Engineer: The target is a cold shock domain-containing protein from Streptomyces, possibly just one domain of it: MQEPRAKGLIQYYNVDRGYGFVIPYGSKDPIYFECTAFADGLKIVSEGQQVSFRIVLNDWRHVAEDIQP

The starting antibody Fv, numbered sequentially along its heavy (H:) and light (L:) chains, is: VH: EVQLVESGGNLVQPGGSLRLSCEVSGFNFEEYLMSWVRQAPGQGLEWLSIIRVGSKPNYAESVKDRFTISRPDSKNTLYLQMNSLRAEDTGTYFCARRDLLFSLRLDVWGQGTTVTVSS VL: DIQMTQSPSSLSASVGDRVTITCQASQDIHPFLNWYQQKPGKAPKLLIYGVDDLHTGVSSKFSGSGSGTHFTLTISSLQPEDIATYYCQQYLFPPLSFGGGTKVEIK

Computed backbone of the complex, before any changes:
């Protein structure tokens, strides 16, 4: 696909509410994600974990999708 | 220069309808989101809605199903259609430009237009 | 919905005083918080975004800090042009709620 992938770190993940933030390498801007963005087989992440993801714009904010370890 | 100019505020009876306009200039709509924010007399700010051009809008629960934010094709105008107006809808209505960056900051505001809902 | 509570609701201070305004959220919202200034009879204007980043053209006498649920706006040396009401706004989830405002006056 032509959508670029980014790499970065899990900054925060709230397991009870199912959302978190990733920080792309070279950026100070956290990107919101929901646990539904985890790629197949990924159920939980930890702060500081390296992941790859796509950044897309939904109706009103940038979000991370297809989060892979 | 970026400018936002609201108009259409008026005196209206409860149950009535009113359409507010926000004329925009100096920027490309596709690059920004737009919001309506209101302020009752002597009160604080209340966020009402957000829209990106070509996307589904989002609304505060207090106005959902009564207010509709829109942008007609080929115009640099944002609208707020307000139906079933109530006394608590009285206030000054601002349109504001929202940055698409992570901060979603309301970086440019109009001067506001005043709506009074009274018998 | 995320509730935003500002304190104090109003304050009076002398010219040159350091003023601190607080904003508390009903849940962790860091860093999704902006600060706005509204002078009487005028539209609001952006001061600080993302907790602590100064908007272009805003005086460095304004600064922001905080994390989790607790955030502050500081005016390092209060001047007459700073008479205004100050609002925080969270933008983690809709409704993108504002705090109730803090009215700042000079004695």
């Amino acid at each position: 696909m032509q959508e670029p992938r980014a790499k970065g770190l899990i900054q925060y993940y709230n397991v009870d509410r199912g959302y978190g933030f990733v920080i792309p390498y070279g950026s100070k801007d956290p990107i919101y994600f929901e646990c539904t963005a985890f790629a197949d087989g990924l159920k939980i992440v930890s702060e500081g974990q390296q992941v790859s993801f796509r950044i897309v714009l939904n109706d009103w904010r940038h979000v991370a999708e297809d989060i892979q370890p | 220069e970026v400018q936002l100019v609201e108009s259409g505020g008026n005196l209206v009876q409860p149950g009535g309808s009113l359409r507010l306009s926000c004329e925009v200039s100096g920027f490309n709509f596709e690059e920004y989101l737009m919001s309506w924010v209101r302020q009752a007399p002597g009160q604080g700010l209340e966020w009402l809605s957000i829209i990106r051009v070509g996307s589904k809008p989002n609304y505060a629960e207090s106005v959902k199903d009564r207010f509709t934010i829109s942008r007609p094709d080929s115009k640099n105008t944002l609208y707020l259609q307000m139906n079933s107006l109530r006394a608590e809808d009285t206030g000054t209505y601002f349109c504001a430009r929202r940055d698409l960056l992570f901060s979603l900051r309301l970086d440019v505001w109009g001067q506001g237009t005043t709506v009074t809902v009274s018998s | 919905d995320i509730q935003m509570t500002q304190s104090p609701s109003s304050l009076s201070a002398s010219v040159g005083d350091r003023v601190t305004i607080t904003c508390q959220a009903s849940q962790d919202i860091h860093p999704f918080l902006n600060w706005y200034q509204q002078k009487p009879g005028k539209a609001p204007k952006l001061l600080i975004y993302g907790v602590d980043d100064l908007h272009t053209g805003v005086s460095s006498k304004f600064s922001g800090s905080g994390s989790g649920t607790h955030f502050t706006l500081t005016i390092s040396s209060l001047q007459p042009e700073d008479i205004a009401t100050y609002y925080c706004q969270q933008y983690l989830f809709p409704p993108l709620s504002f705090g109730g405002g803090t009215k700042v006056e000079i004695k």

Analyst: Every structure and binding outcome here is a prediction from modeled complexes, not a measurement.

Engineer: Does L:H30N make the binder–target association less stable?

Analyst: No, predicted stability is about the same. Neither histidine nor asparagine at this CDR-L1 position keeps a steady contact with the target, so the parent sequence stays.

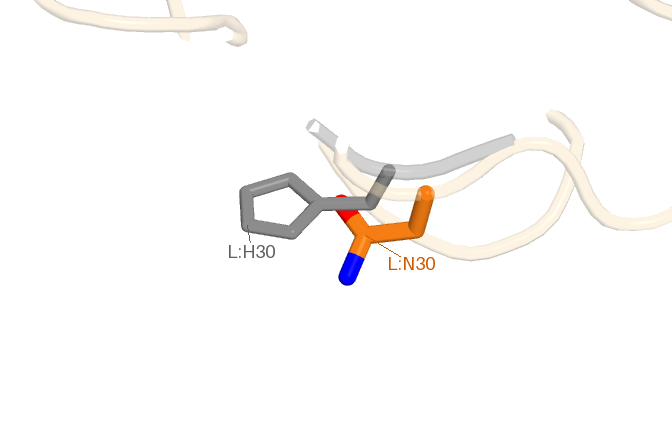
L:H30N, with no target residue close enough to draw; close-ups show old side chains in gray, new ones in orange and target residues in blue. In every panel, a dashed line is a polar contact in that particular model; some don't hold up in repeat predictions, and the text doesn't count them.

Engineer: Is binding better after H:L33Y + H:S55N + L:F93Y, or not?

Analyst: Not. It's predicted to be far worse. In the parent sequence, H:L33 rests against target W60, H:S55 against D59, and L:F93 against Y19 and Y32. The mutant has no reliable modeled placement. Larger side chains may crowd these sites, but I can't single one out.

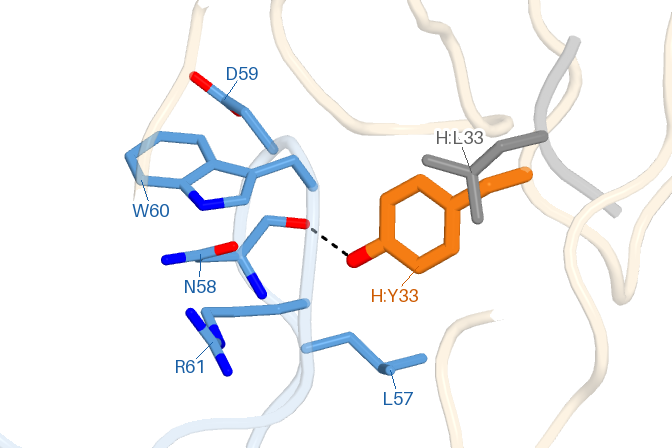
H:L33Y with target L57, N58, D59, W60 and R61.

Engineer: Can I order L:P94L without worrying about losing binding?

Analyst: Yes, binding is predicted to improve. Both residues at this CDR-L3 position contact target W60, but flexible leucine may fit the indole ring better. H:L33 gains target L57 and H:N58 gains a hydrogen bond to D59, while H:L100 loses L57 and H62, and L:L96 loses W60. This becomes the parent sequence.

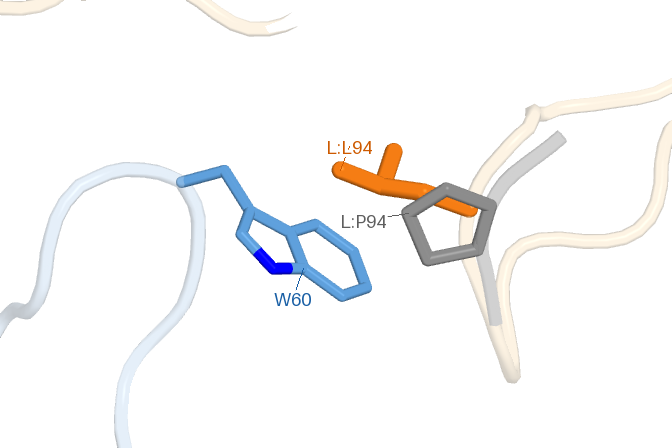
L:P94L with target W60.

Engineer: Is binding to the target enhanced by the H:L100M + L:D52Y + L:D53Y mutant?

Analyst: No, it's essentially unaltered in the prediction. Methionine reaches target L57. In CDR-L2, L:Y52 has no stable contact, and L:Y53 lies against target K28 without the aspartate's salt bridge. A new salt bridge from H:R105 to target D29, plus L:L96 returning to W60, may compensate. The mutations aren't kept.

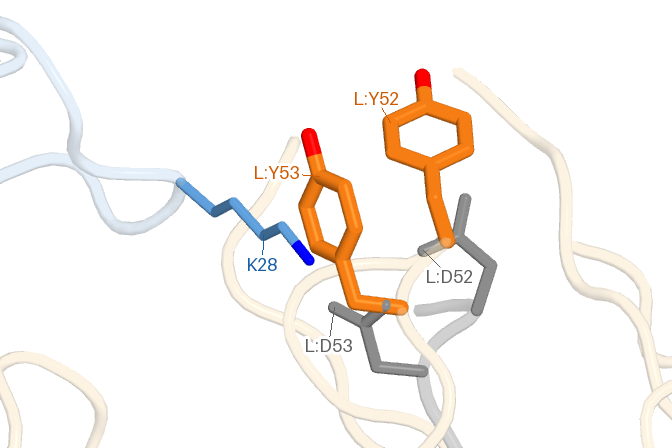
L:D52Y and L:D53Y with target K28.

Engineer: If you tried H:I50Y in the binder, what outcome for binding would you anticipate?

Analyst: A predicted decline, so we keep isoleucine. Tyrosine still meets target W60 from CDR-H2, but nearby H:R52 loses its hydrogen bond to the target L57 backbone. I infer that the bulky ring fits poorly beside the tryptophan and displaces its neighbors.

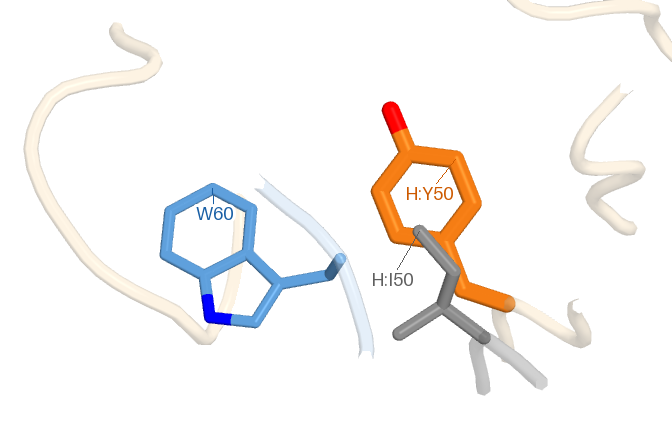
H:I50Y with target W60.

Engineer: True or false: relative to the parent sequence, H:L33A would favor binding to the target.

Analyst: False; it's predicted to disfavor binding. This CDR-H1 leucine spans target L57 and W60, and alanine holds neither. The hydrogen bond from H:N58 to target D59 also disappears. The leucine, which stays, probably supplies hydrophobic cover that a methyl group cannot.

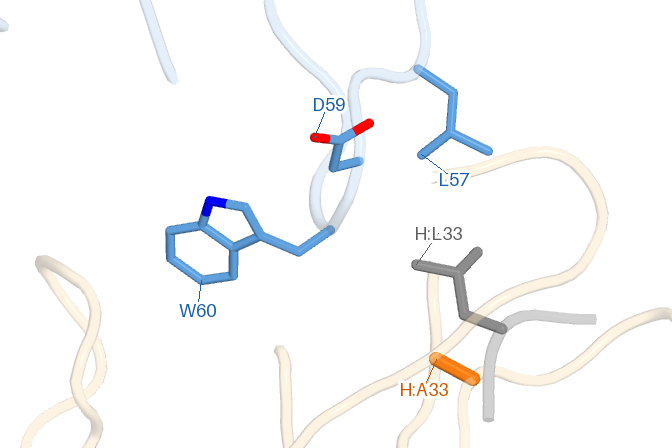
H:L33A with target L57, D59 and W60.

Engineer: Does H:R52H make the association less stable?

Analyst: No, computed stability is about the same. Histidine still leans on target L57 but lacks arginine's hydrogen bonds to the L57 and N58 backbone, which suggests they are dispensable. The backbone of H:K56 takes over from H:N58 in bonding to target D59. Arginine stays.

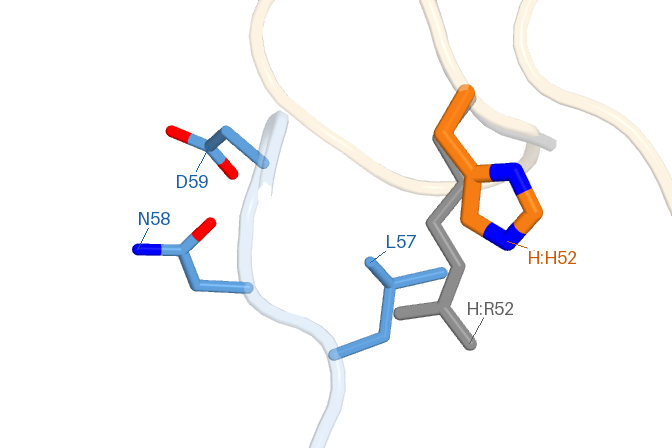
H:R52H with target L57, N58 and D59.

Engineer: Is binding better after H:F102V, or not?

Analyst: Not better; it's predicted to be unchanged. This CDR-H3 phenylalanine sits against target D29, I31, I55 and H62, and valine keeps all but I55. H:L33 loses target L57, while the H:L100 backbone bonds to H62. A smaller hydrophobic residue apparently suffices, though we keep phenylalanine.

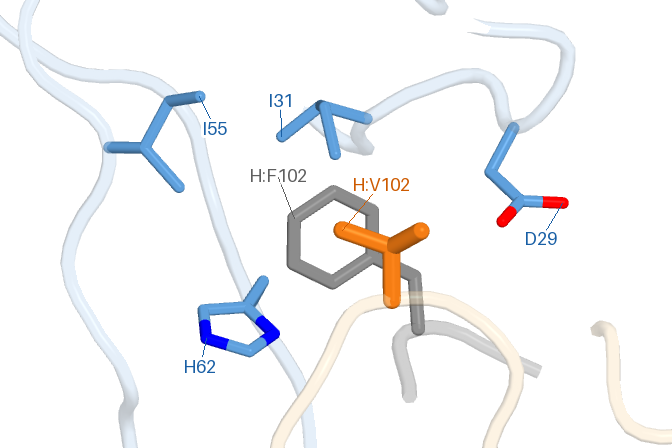
H:F102V with target D29, I31, I55 and H62.

Engineer: Can I order H:L100P + H:L101S + H:S103R without risking weaker binding?

Analyst: Yes, the prediction is that binding improves. These CDR-H3 positions previously made little or no contact. Now the H:P100 backbone hydrogen-bonds to target H62, H:S101 grazes it, and H:R103 forms a salt bridge with D29, despite the positive K28 nearby. L:L96 also regains target W60. Charge pairing and a stiffer loop could both help, but their shares can't be separated. All three mutations join the parent sequence.

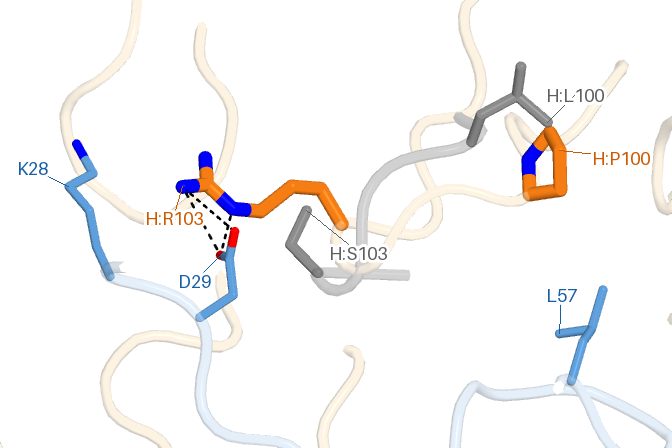
H:S103R and H:L100P with target K28, D29 and L57.

Engineer: Is binding enhanced by H:L104A?

Analyst: No, predicted binding is essentially unaltered. Alanine gives up the leucine's contact with target W60, and H:I50 and L:L96 lose theirs too. H:R98 gains a hydrogen bond to the W60 backbone, but the contacts don't fully explain why the losses cost so little. Leucine stays.

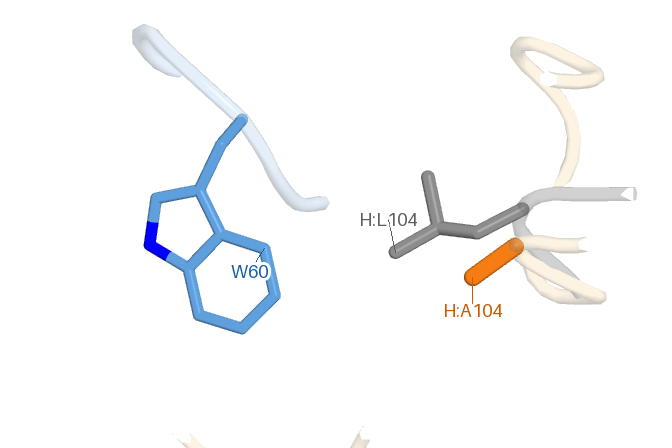
H:L104A with target W60.

Engineer: What would you anticipate from H:N58H + L:F32I + L:F93M?

Analyst: A decline in predicted binding. Histidine preserves the hydrogen bond to target D59. L:I32 keeps target F21 but loses P30, and L:M93 leaves Y19 and Y32, only brushing W60 and R61. L:L92 moves onto those tyrosines and L:Q27 bonds to target R17, but L:P31 loses P30 and L:D52 its salt bridge to K28. Removing rings from an aromatic surface is a plausible cause, though not isolated. The mutant is dropped.

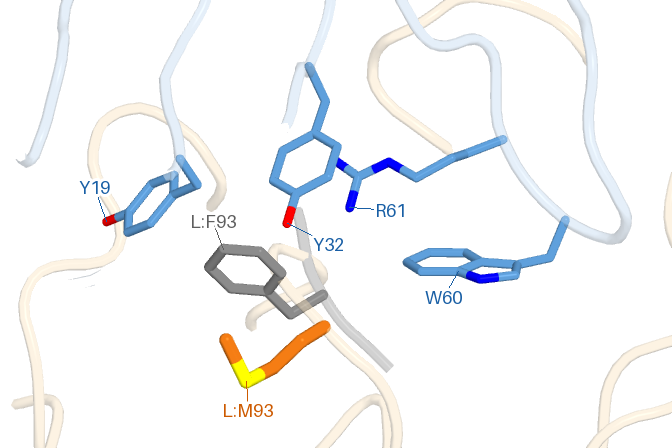
L:F93M with target Y19, Y32, W60 and R61.

Engineer: True or false: H:S55G would favor binding over the parent sequence.

Analyst: False; binding is expected to be unaffected. Glycine in CDR-H2 only skims target D59, where serine made firmer contact. H:R52 and the H:K56 backbone engage D59 as H:N58 lets go, so neighbors seem able to compensate. Serine stays.

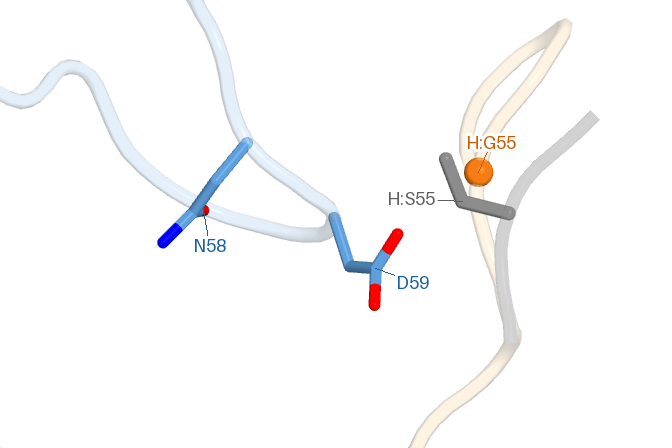
H:S55G with target N58 and D59.

Engineer: Does H:R52W + H:S55Y + H:F102N make the association less stable?

Analyst: Yes, it becomes far less stable in the model. H:W52 still touches target L57 but loses the backbone hydrogen bond, which H:Y55 takes up while lying against N58 and D59. H:N102 keeps target I31 and H62 but loses D29 and I55. A polar amide beside isoleucine may be costly, as may bulky rings in CDR-H2. None is carried forward.

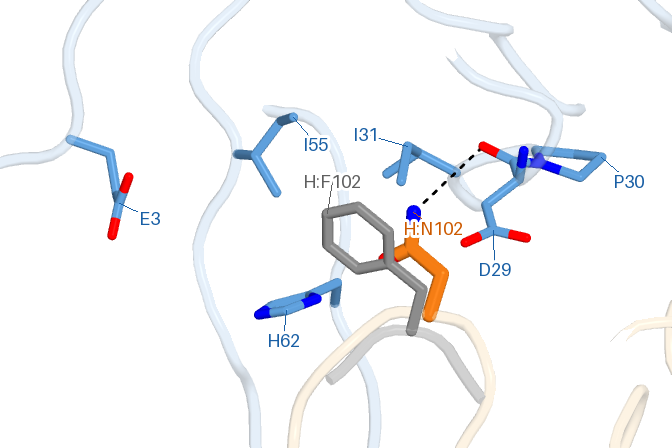
H:F102N with target E3, D29, P30, I31, I55 and H62.

Engineer: Is binding better after L:P31T, or not?

Analyst: Better, yes, as predicted. Threonine itself has less contact with target P30 than proline did. However, L:H30 now settles against target Y12 and F21, and L:Q27 hydrogen-bonds to R17. Removing proline's backbone constraint may let CDR-L1 reach this surface. This becomes the parent sequence.

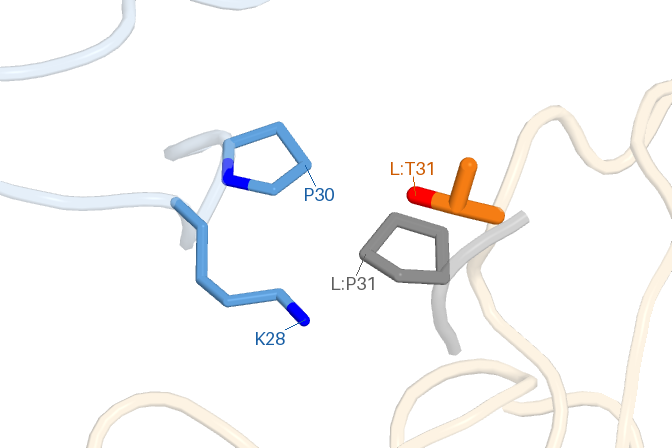
L:P31T with target K28 and P30.

Engineer: Can I order H:F102Q + L:L92K + L:L94I without worrying about losing binding?

Analyst: No, predicted binding drops sharply, and the complex can't be modeled with confidence. The parent sequence has H:F102 at the target's I31 and I55 patch, L:L92 against F21 with a backbone hydrogen bond to R61, and L:L94 against W60. Polar or charged groups may suit the first two sites poorly, and isoleucine's branching could also matter. We keep the parent sequence.

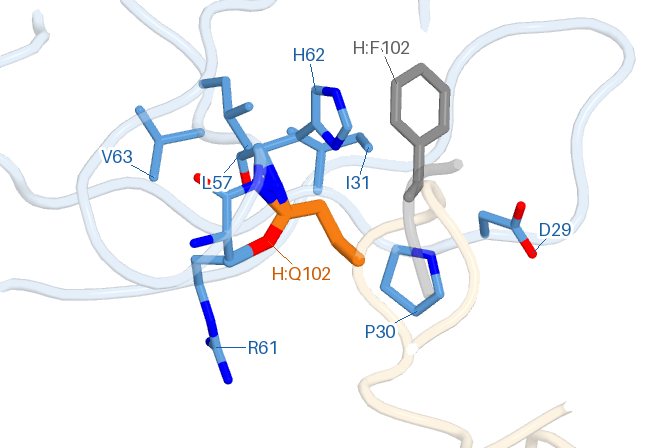
H:F102Q with target D29, P30, I31, L57, R61, H62 and V63.

Engineer: Is binding enhanced by H:I50V + L:F32Y + L:L92F?

Analyst: No, it's predicted to be greatly diminished. Valine scarcely reaches target W60. L:Y32 keeps target F21 and hydrogen-bonds to the P30 backbone. L:F92 keeps F21 and the R61 bond and spreads onto Y19 and Y32, while L:F93 loses Y19. Competing rings and thinner cover on W60 may contribute, but the contacts don't account for so large a drop. The mutant is discarded.

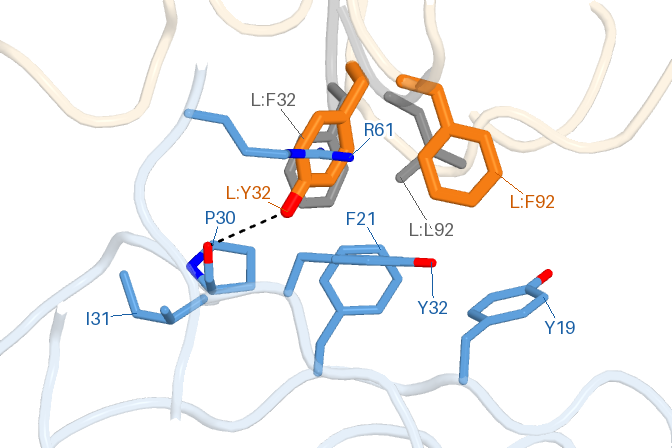
L:L92F and L:F32Y with target Y19, F21, P30, I31, Y32 and R61.

Engineer: And what outcome would you anticipate for H:R98L?

Analyst: Essentially no predicted change. This CDR-H3 arginine only grazes target L57, W60, R61 and H62, and leucine makes no lasting contact. H:R52 loses its bond to the target L57 backbone and L:L96 loses W60, apparently at little cost. Arginine stays.

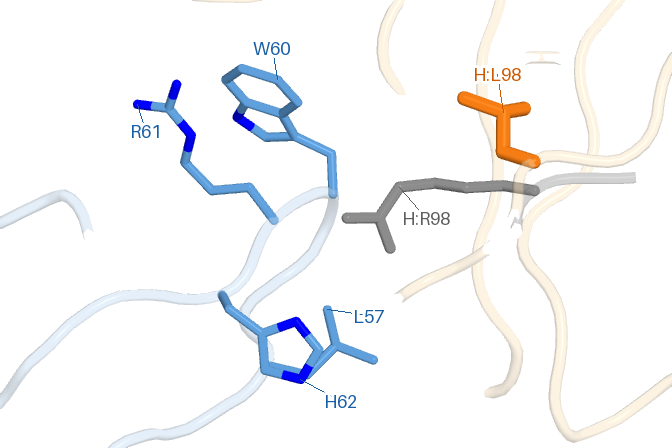
H:R98L with target L57, W60, R61 and H62.

Engineer: Which design is best overall?

Analyst: The one carrying L:P94L + H:L100P + H:L101S + H:S103R + L:P31T. It has a confidently modeled interface and is predicted to bind far better than the start: VH: EVQLVESGGNLVQPGGSLRLSCEVSGFNFEEYLMSWVRQAPGQGLEWLSIIRVGSKPNYAESVKDRFTISRPDSKNTLYLQMNSLRAEDTGTYFCARRDPSFRLRLDVWGQGTTVTVSS VL: DIQMTQSPSSLSASVGDRVTITCQASQDIHTFLNWYQQKPGKAPKLLIYGVDDLHTGVSSKFSGSGSGTHFTLTISSLQPEDIATYYCQQYLFLPLSFGGGTKVEIK

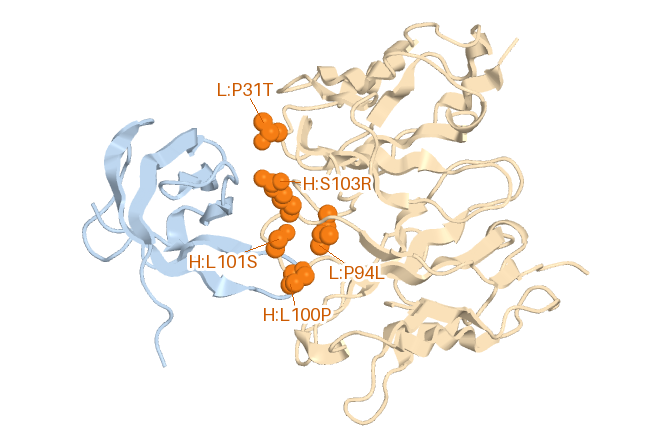
The final complex, with the target pale blue, the binder pale orange and side chains that differ from the start as orange spheres.

Engineer: So what does this target want from a binder?

Analyst: The predictions favor medium-sized aliphatic side chains around target W60, especially H:L33, H:I50 and L:L94, with H:L33 also covering L57. H:L104 is more dispensable. On the target's aromatic surface, they favor L:F32 and L:L92 against F21, L:F93 against Y19 and Y32, and threonine over proline at L:31, which seems to let L:H30 reach Y12 and F21.

Near target I31, H:102 appears to need a hydrophobic residue, with phenylalanine or valine both serving. CDR-H3 does well with H:P100, H:S101 and H:R103 together, the arginine pairing with target D29. L:D52 and L:D53 complement target K28, though an earlier parent sequence tolerated their replacement. H:R52, H:S55 and H:R98 each accept a smaller residue.

The predictions argue against alanine at H:33 and tyrosine at H:50. With less certainty, since these came in combinations, avoid polar residues at H:102, lysine or phenylalanine at L:92, removing the rings at L:32 and L:93, and crowding CDR-H2 with large aromatics.